Editing a minibinder against an AbiEi antitoxin domain protein

The starting design is an 89-residue minibinder: MKRFEFEILEDDFKDFLIKILRKILGLSESDAEKIYERISGVSEDDDKFLSFRIGGKEIFILVVRAENKVFIIISDDDNIYVIRIRYRK

Its target is the AbiEi antitoxin C-terminal domain-containing protein from Demequina sp. PMTSA13, or possibly one domain of it: MLLVHSTEIGAASYGRALREGTLVPLTRSIATPLDIPLSPGLRALALADQVPDAAVVTGLTGLWIMGAAALPLDIDVLRRTGSPHVARSSTAIERVRIHAGNPGILPPRRVGTLLVASAPRCVADALRWSSLGTAITASWNALCAALVDDRTVRAELEHTPRDRTRRRADNAWAAVEEAFGQRAGHDSLLRAA

The two are predicted to dock like this:
Amino acid sequence: MLLVHSTEIGAASYGRALREGTLVPLTRSIATPLDIPLSPGLRALALADQVPDAAVVTGLTGLWIMGAAALPLDIDVLRRTGSPHVARSSTAIERVRIHAGNPGILPPRRVGTLLVASAPRCVADALRWSSLGTAITASWNALCAALVDDRTVRAELEHTPRDRTRRRADNAWAAVEEAFGQRAGHDSLLRAA
Amino acid sequence: MKRFEFEILEDDFKDFLIKILRKILGLSESDAEKIYERISGVSEDDDKFLSFRIGGKEIFILVVRAENKVFIIISDDDNIYVIRIRYRK
């Protein structure tokens, strides 16, 4: 009732419902009736079958759950070291990328049945692993929505390994945060060199 | 990865932006002028994200308008260019 999967009603009926606007897409294969409010819980429910047990959703995927990003092509998750791998079916439309890594400084939160990394950790991982322009856009949206701030994102970035992806993310975050601080005279007192 | 920063006056912006796009990002003059026109068409009330695919590479531009300046971030996969434009009013 809350979710309609394309395989449940067939591709033709699903496509018609999307074109007519009676279904609103959440993922490429799952939609919700128009009268159901979008929410983090609903987005998490749409991904539940795609996310491995004990994995923590992060990156652009976590930001999408929170409403700060569009649905990414890949579903990014953190897997604890030593957890069994569960390969996703090659017939799944959404691709899952499984990253080994620590859970971050801020604890993950449960959204429906999923564990989702903190918004600052999701920003850090998006800037490290996703296309830079898409990650910058999502970081900007997260700042505008007050999901993150400079201190918490920097702390999460400093907790990640020192490598090329960390350097890329550090540079991108500095640019985005500076641009945000310039917006409408926002917070000049917090702009230390 | 490197971060490059520039501060310029509004009157110099068009020539400077076209120079950056042509010399550093390798765009044709025609493509650079089209990008300038799209940036110039951004409303003062809106933030604008633009993307372009050139030679298999994605170039992303974020235009952020503040009350007394415009802030532009241009990124490719390797570098970030920050351009600050001051307006006289």

All structures and outcomes here come from computation, and none has been checked by experiment.

The binder lays its strands against the target's helices. Binder Asp47, Leu62 and Val64 gather around target Trp140, while binder Phe60, Ser75 and Ile80 cover the patch at target Leu132 and Gly133. Binder Phe71 and Ile73 lie along the target helix bearing Ala175, Glu178, Ala179 and Gln182. Salt bridges join binder Arg3 and Arg84 to target Glu178, and binder Asp47 to target Arg183. Every edit is made to the binder, and each mutant is compared with the current lead, initially this design.

1. What do Leu62Val and Asp78Asn do to binding? Prediction: They weaken it. Leu62, in the third strand, rests against target Trp140, while loop residue Asp78 has no consistent partner. The mutant cannot be placed reliably on the target. Valine may be too short to reach the tryptophan well, though the two edits are not separated.

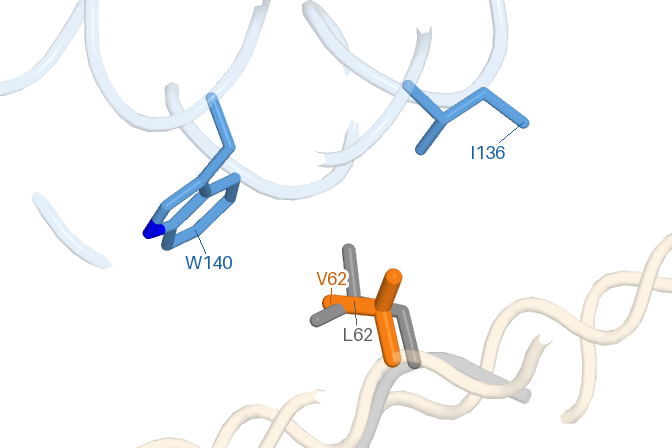
Leu62Val beside target Ile136 and Trp140, with the old side chain in gray, the new one in orange and target residues in blue. The close-ups each come from a single predicted structure, whose polar contacts are dashed; the discussion ignores those that don't recur across predictions.

2. Is a colleague right to think that the Ser75Trp and Asp77Trp mutant binds more poorly than the current lead? Prediction: Yes, it binds more poorly. Ser75, in the fourth strand, touches target Leu132, and loop residue Asp77 grazes target Arg168. With both replaced, no dependable bound arrangement emerges. Two bulky rings may be more than this corner can hold.

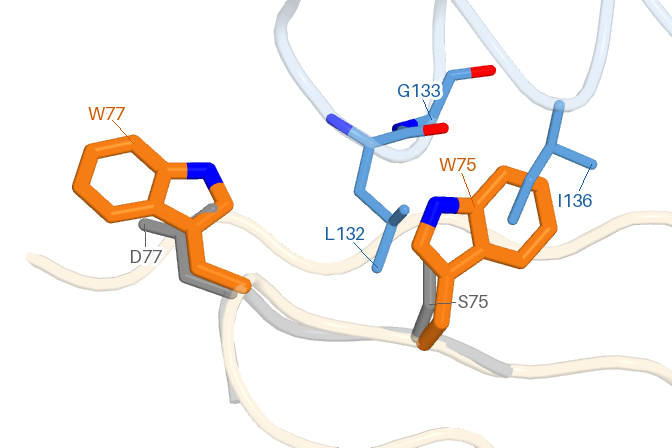
Ser75Trp and Asp77Trp, overlaid on the earlier design's pose, near target Leu132, Gly133 and Ile136.

3. Could Phe60Tyr and Ala66Ser boost binding? Prediction: No, binding likely stays level, and neither edit is kept. Both lie in the third strand. Tyr60 preserves the ring's contact with target Gly133 and adds a hydrogen bond to target Ser131, while Ser66, like alanine, only brushes the target. An exposed hydrogen bond may gain little because it replaces one with water.

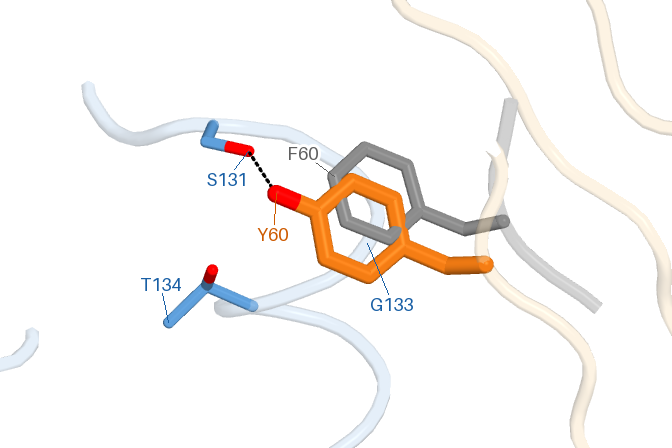
Phe60Tyr with target Ser131, Gly133 and Thr134.

4. How should Glu58Pro with Ile80Val compare with the current lead? Prediction: Binding is likely impaired. Glu58 hardly reaches target Ser131, but Ile80, in the fifth strand, sits against target Leu132 and Ala172. The mutant's placement is uncertain. Proline could disturb the third strand by removing a backbone hydrogen bond donor, and valine offers less nonpolar surface, so either may be responsible.

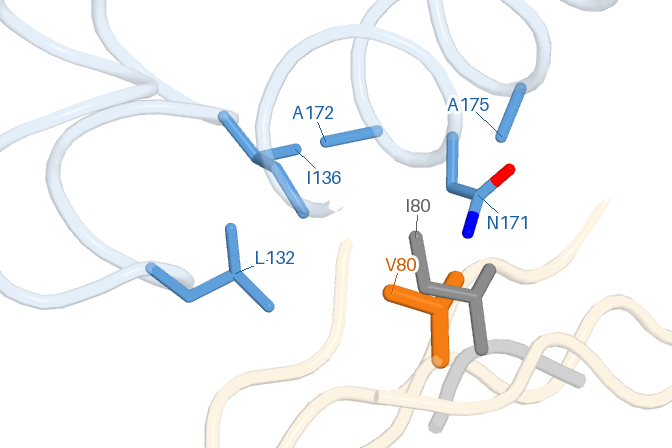
Ile80Val among target Leu132, Ile136, Ala172 and Ala175.

5. What happens to binding with Phe49Met and Phe71Leu? Prediction: It strengthens greatly, and this mutant becomes the current lead. In the second strand, Phe49 only skims target Thr137, whereas Met49 settles against target Thr137 and Trp140. In the fourth strand, Leu71 keeps the contacts with target Glu178 and Ala179 but leaves Gln182. The binder shifts: its Val64 backbone hydrogen bonds to target Gln182, its Met1 leaves target Arg168, and its Glu5 escapes the like charge of target Glu178. Replacing rigid rings with more adaptable side chains may seat the strands better, though neither edit can take sole credit.

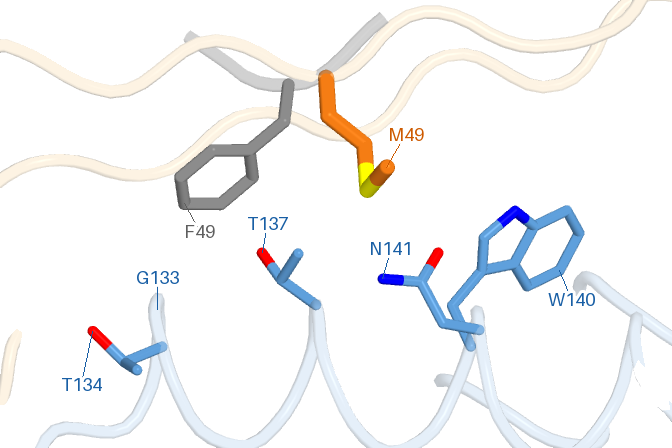
Phe49Met with target Thr134, Thr137, Trp140 and Asn141.

6. Is it true that Asp47His with Met49Phe binds less well than the current lead? Prediction: Yes, it binds less well. His47 touches and hydrogen bonds to target Trp140 as aspartate does, and Phe49 meets target Thr137 and Trp140 as methionine does. Binder Met1 even regains target Arg168. The contacts do not explain this loss.

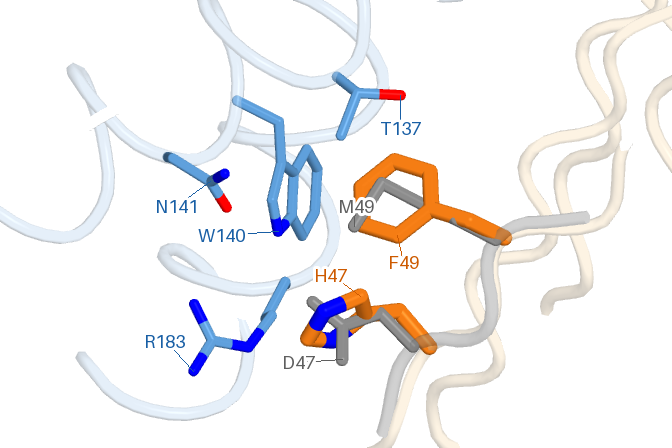
Asp47His and Met49Phe beside target Thr137, Trp140 and Arg183.

7. Could Arg3Pro and Leu62Val tighten binding? Prediction: No, they likely reduce it sharply. Arg3, in the first strand, pairs with target Glu178, and Leu62 leans on target Trp140. The mutant finds no convincing position. Proline removes the charge and may distort the strand, while Leu62Val again appears alongside another edit, leaving its share unknown.

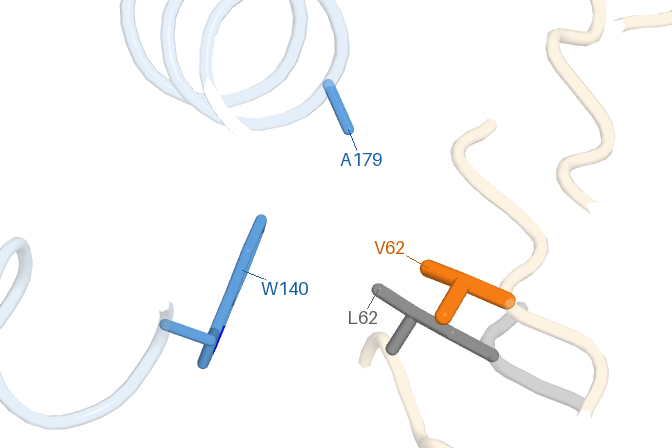
Leu62Val with target Trp140 and Ala179.

8. What outcome should we expect from Val64Tyr and Ile73Leu? Prediction: Binding is likely much impaired. Val64, in the third strand, touches target Trp140 and Arg183, and its backbone bonds to target Gln182. Tyr64 keeps only Arg183 among those partners, adding a hydrogen bond to its backbone. Leu73 reaches beyond target Ala175 to Ile136 and Val176, while binder Leu71 loses target Glu178. The new contacts may come at the expense of a better fit.

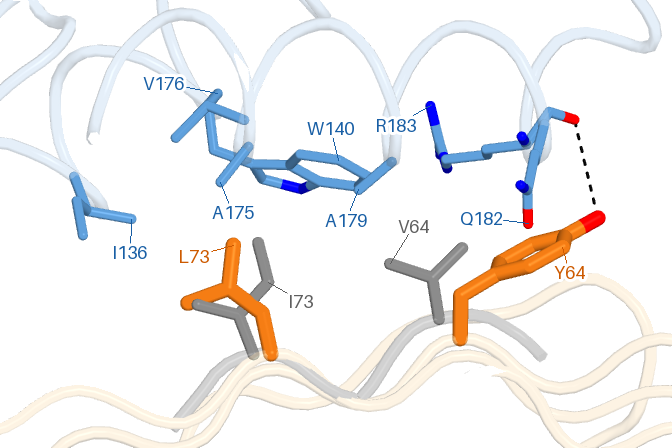
Val64Tyr and Ile73Leu among target Ile136, Trp140, Ala175, Val176 and Arg183.

9. What do Arg3Tyr and Leu71Asn do to binding? Prediction: They weaken it. Tyr3 only grazes target Glu178, where arginine forms a salt bridge. Asn71 exchanges packing against target Glu178 and Ala179 for a hydrogen bond to target Gln182. Binder Val64 loses its own bond to that glutamine and gains target Ala179. The new contacts apparently cannot repay the lost charge pair and nonpolar packing.

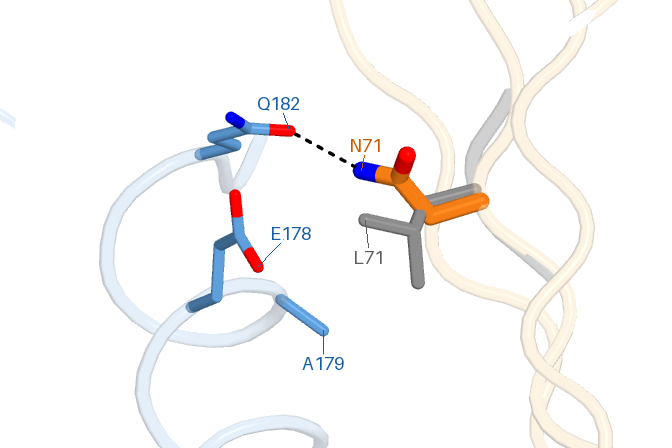
Leu71Asn with target Glu178, Ala179 and Gln182.

10. Would you agree with a colleague who expects poorer binding from Arg3Val and Arg84Val? Prediction: Yes, binding is far poorer. Both arginines pair with target Glu178, and neither valine holds any lasting contact. Binder Lys69 replaces the Val64 backbone in bonding to target Gln182. Leaving the glutamate without either positive partner is a plausible cause.

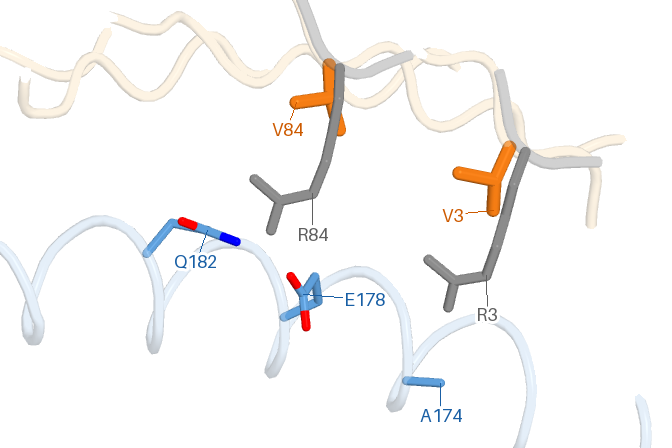
Arg84Val and Arg3Val near target Ala174, Glu178 and Gln182.

11. Could Arg84Met alone boost binding? Prediction: No, binding likely holds level, and the edit is not kept. This fifth-strand position trades its salt bridge with target Glu178 for packing against target Gln182, whose hydrogen bond again passes from binder Val64 to Lys69. The Arg84 bridge therefore seems dispensable, at least while Arg3 remains and methionine supplies another contact.

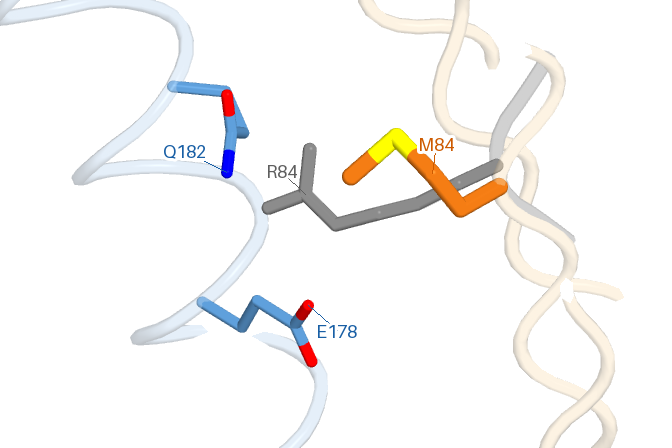
Arg84Met beside target Glu178 and Gln182.

12. Where should Leu62Trp with Leu71Gln stand against the current lead? Prediction: Binding is likely much weaker. Leu62 meets target Trp140, and Leu71 meets target Glu178 and Ala179. The mutant has no trustworthy bound structure. Tryptophan may crowd the first site, while glutamine puts a polar group where leucine provides nonpolar packing.

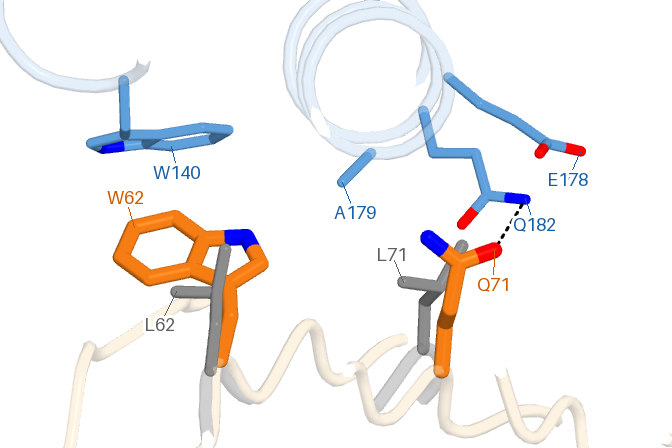
Leu71Gln and Leu62Trp with target Trp140, Glu178, Ala179 and Gln182.

13. What does Lys69Arg do to binding? Prediction: It weakens binding greatly. At this fourth-strand position, both side chains lie against target Gln182, and binder Met1 gains contacts with target Leu132 and Arg168. Nothing in these contacts accounts for the drop, a reminder that preserving charge does not make an edit harmless.

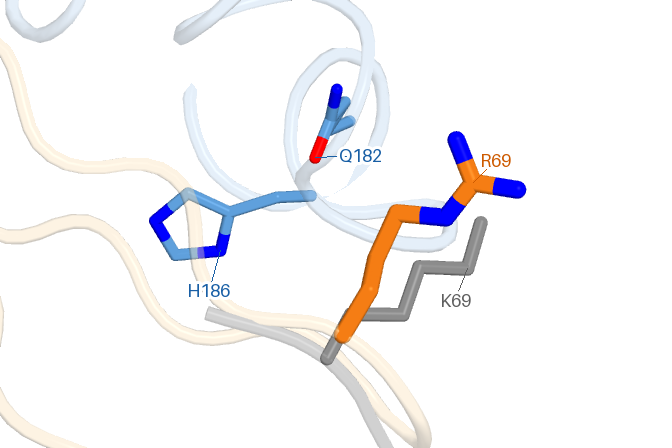
Lys69Arg near target Gln182 and His186.

14. Is a colleague right to suspect that Phe60His with Lys69His binds more poorly? Prediction: No, it binds more strongly and becomes the current lead. Phe60 rests on target Gly133, Ile136 and Thr137, whereas His60 keeps the glycine contact and hydrogen bonds to the threonine. His69 retains lysine's packing against target Gln182 and adds a hydrogen bond. Binder Asp47 gains contact with target Arg183, and binder Met49 with target Ile136. Binder Val64 gains target Ala179 but loses target Trp140 and its bond to Gln182. Compact rings that both pack and hydrogen bond may suit these partly polar sites, although their separate contributions are unknown.

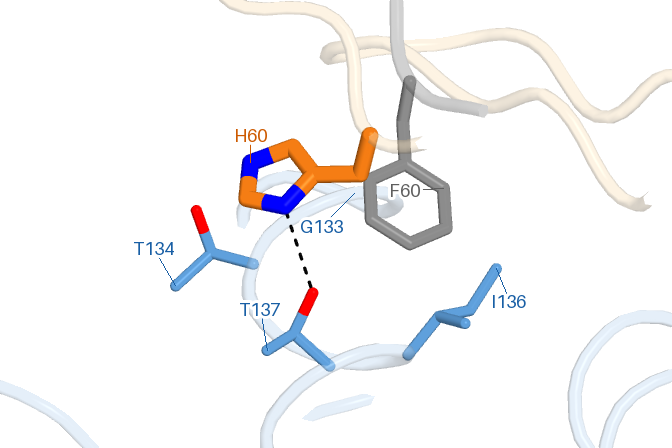
Phe60His with target Gly133, Thr134, Ile136 and Thr137.

15. Could Leu71Glu and Ser75Ile improve binding? Prediction: No, they likely reduce it severely. Leu71 now lies against target Glu178, Ala179 and Gln182, while Ser75 lightly touches target Leu132, Gly133 and Ile136. How the mutant would sit is unresolved. Its new glutamate may repel target Glu178, and isoleucine may overfill the space around the serine.

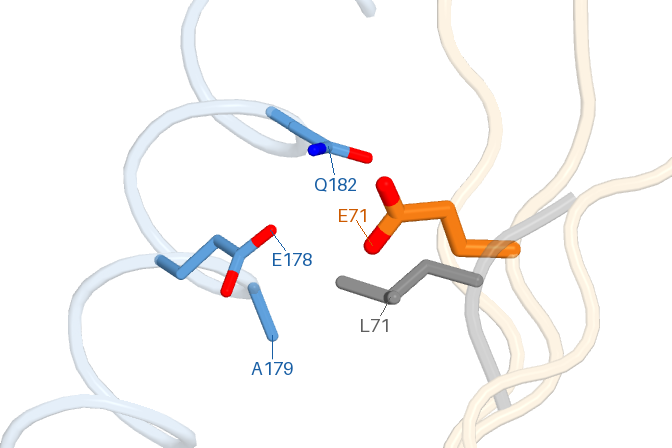
Leu71Glu, overlaid on the earlier design's pose, beside target Glu178, Ala179 and Gln182.

16. What is the expected outcome of Leu62Phe and Arg84Tyr? Prediction: Binding is likely far weaker than in the current lead. Phe62 keeps target Trp140 and adds Ile136, while Tyr84 gives up the bridge to target Glu178 and merely brushes Gln182. Hydrogen bonds vanish from binder His60, Asp76 and Asp77 to target Thr137, Gly133 and Ser131, respectively. The larger ring at position 62 may lever that region away, though the tyrosine could also contribute.

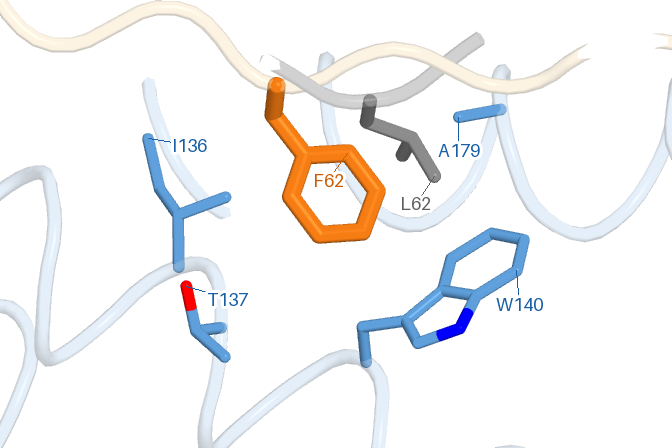
Leu62Phe among target Ile136, Thr137, Trp140 and Ala179.

17. What does Ala66Arg do to binding? Prediction: It strengthens binding, and the edit is kept. Ala66 has no stable contact, whereas Arg66 hydrogen bonds to the backbone of target Gln182 and rests against target Ala184. Binder Leu62 also gains target Ala179. Arginine's length probably lets it reach the end of the target helix, where free backbone carbonyls welcome a positively charged donor.

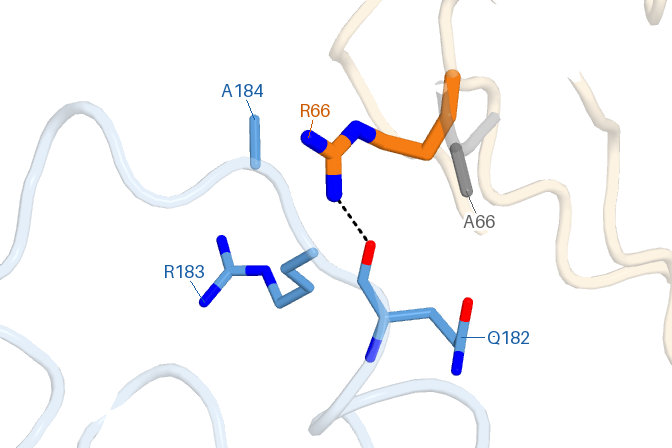
Ala66Arg with target Gln182, Arg183 and Ala184.

The best design overall carries Phe49Met, Phe60His, Ala66Arg, Lys69His and Phe71Leu. Its interface is modelled with confidence, and it is predicted to bind far better than the start.

Its sequence is: MKRFEFEILEDDFKDFLIKILRKILGLSESDAEKIYERISGVSEDDDKMLSFRIGGKEIHILVVRRENHVLIIISDDDNIYVIRIRYRK

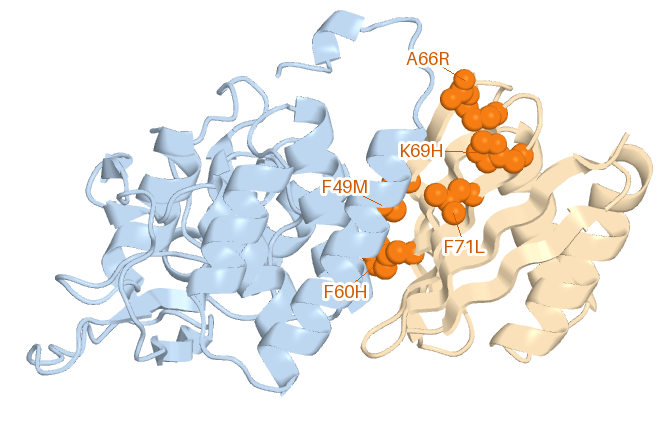
The whole final complex, with the target in pale blue, the binder in pale orange and side chains that differ from the start as orange spheres.

What, then, does this target want from a binder? The predictions favor a nonpolar center of moderately sized side chains. Binder Met49 and Leu62 meet target Trp140, binder Val64, Leu71 and Ile73 cover the helix face at target Ala175 and Ala179, and binder Ile80 sits against target Leu132, Ile136 and Ala172.

Around that center, they favor polar side chains that also pack: histidine at binder position 60 for target Thr137, histidine at 69 for target Gln182, and arginine at 66 for that glutamine's backbone. Only the arginine's predicted benefit is isolated by a single edit. They also favor keeping binder Asp47 beside target Trp140 and Arg183, a positive partner such as binder Arg3 for target Glu178, and the binder's Asp76 and Asp77 loop bonded to target Ser131 through Gly133.

The predictions disfavor arginine at binder position 69. With less certainty, because the edits come in pairs, they also disfavor shrinking or enlarging Leu62, bulk at 64 or 75, polar or acidic residues at 71, proline within the strands, and removing both arginines that face target Glu178.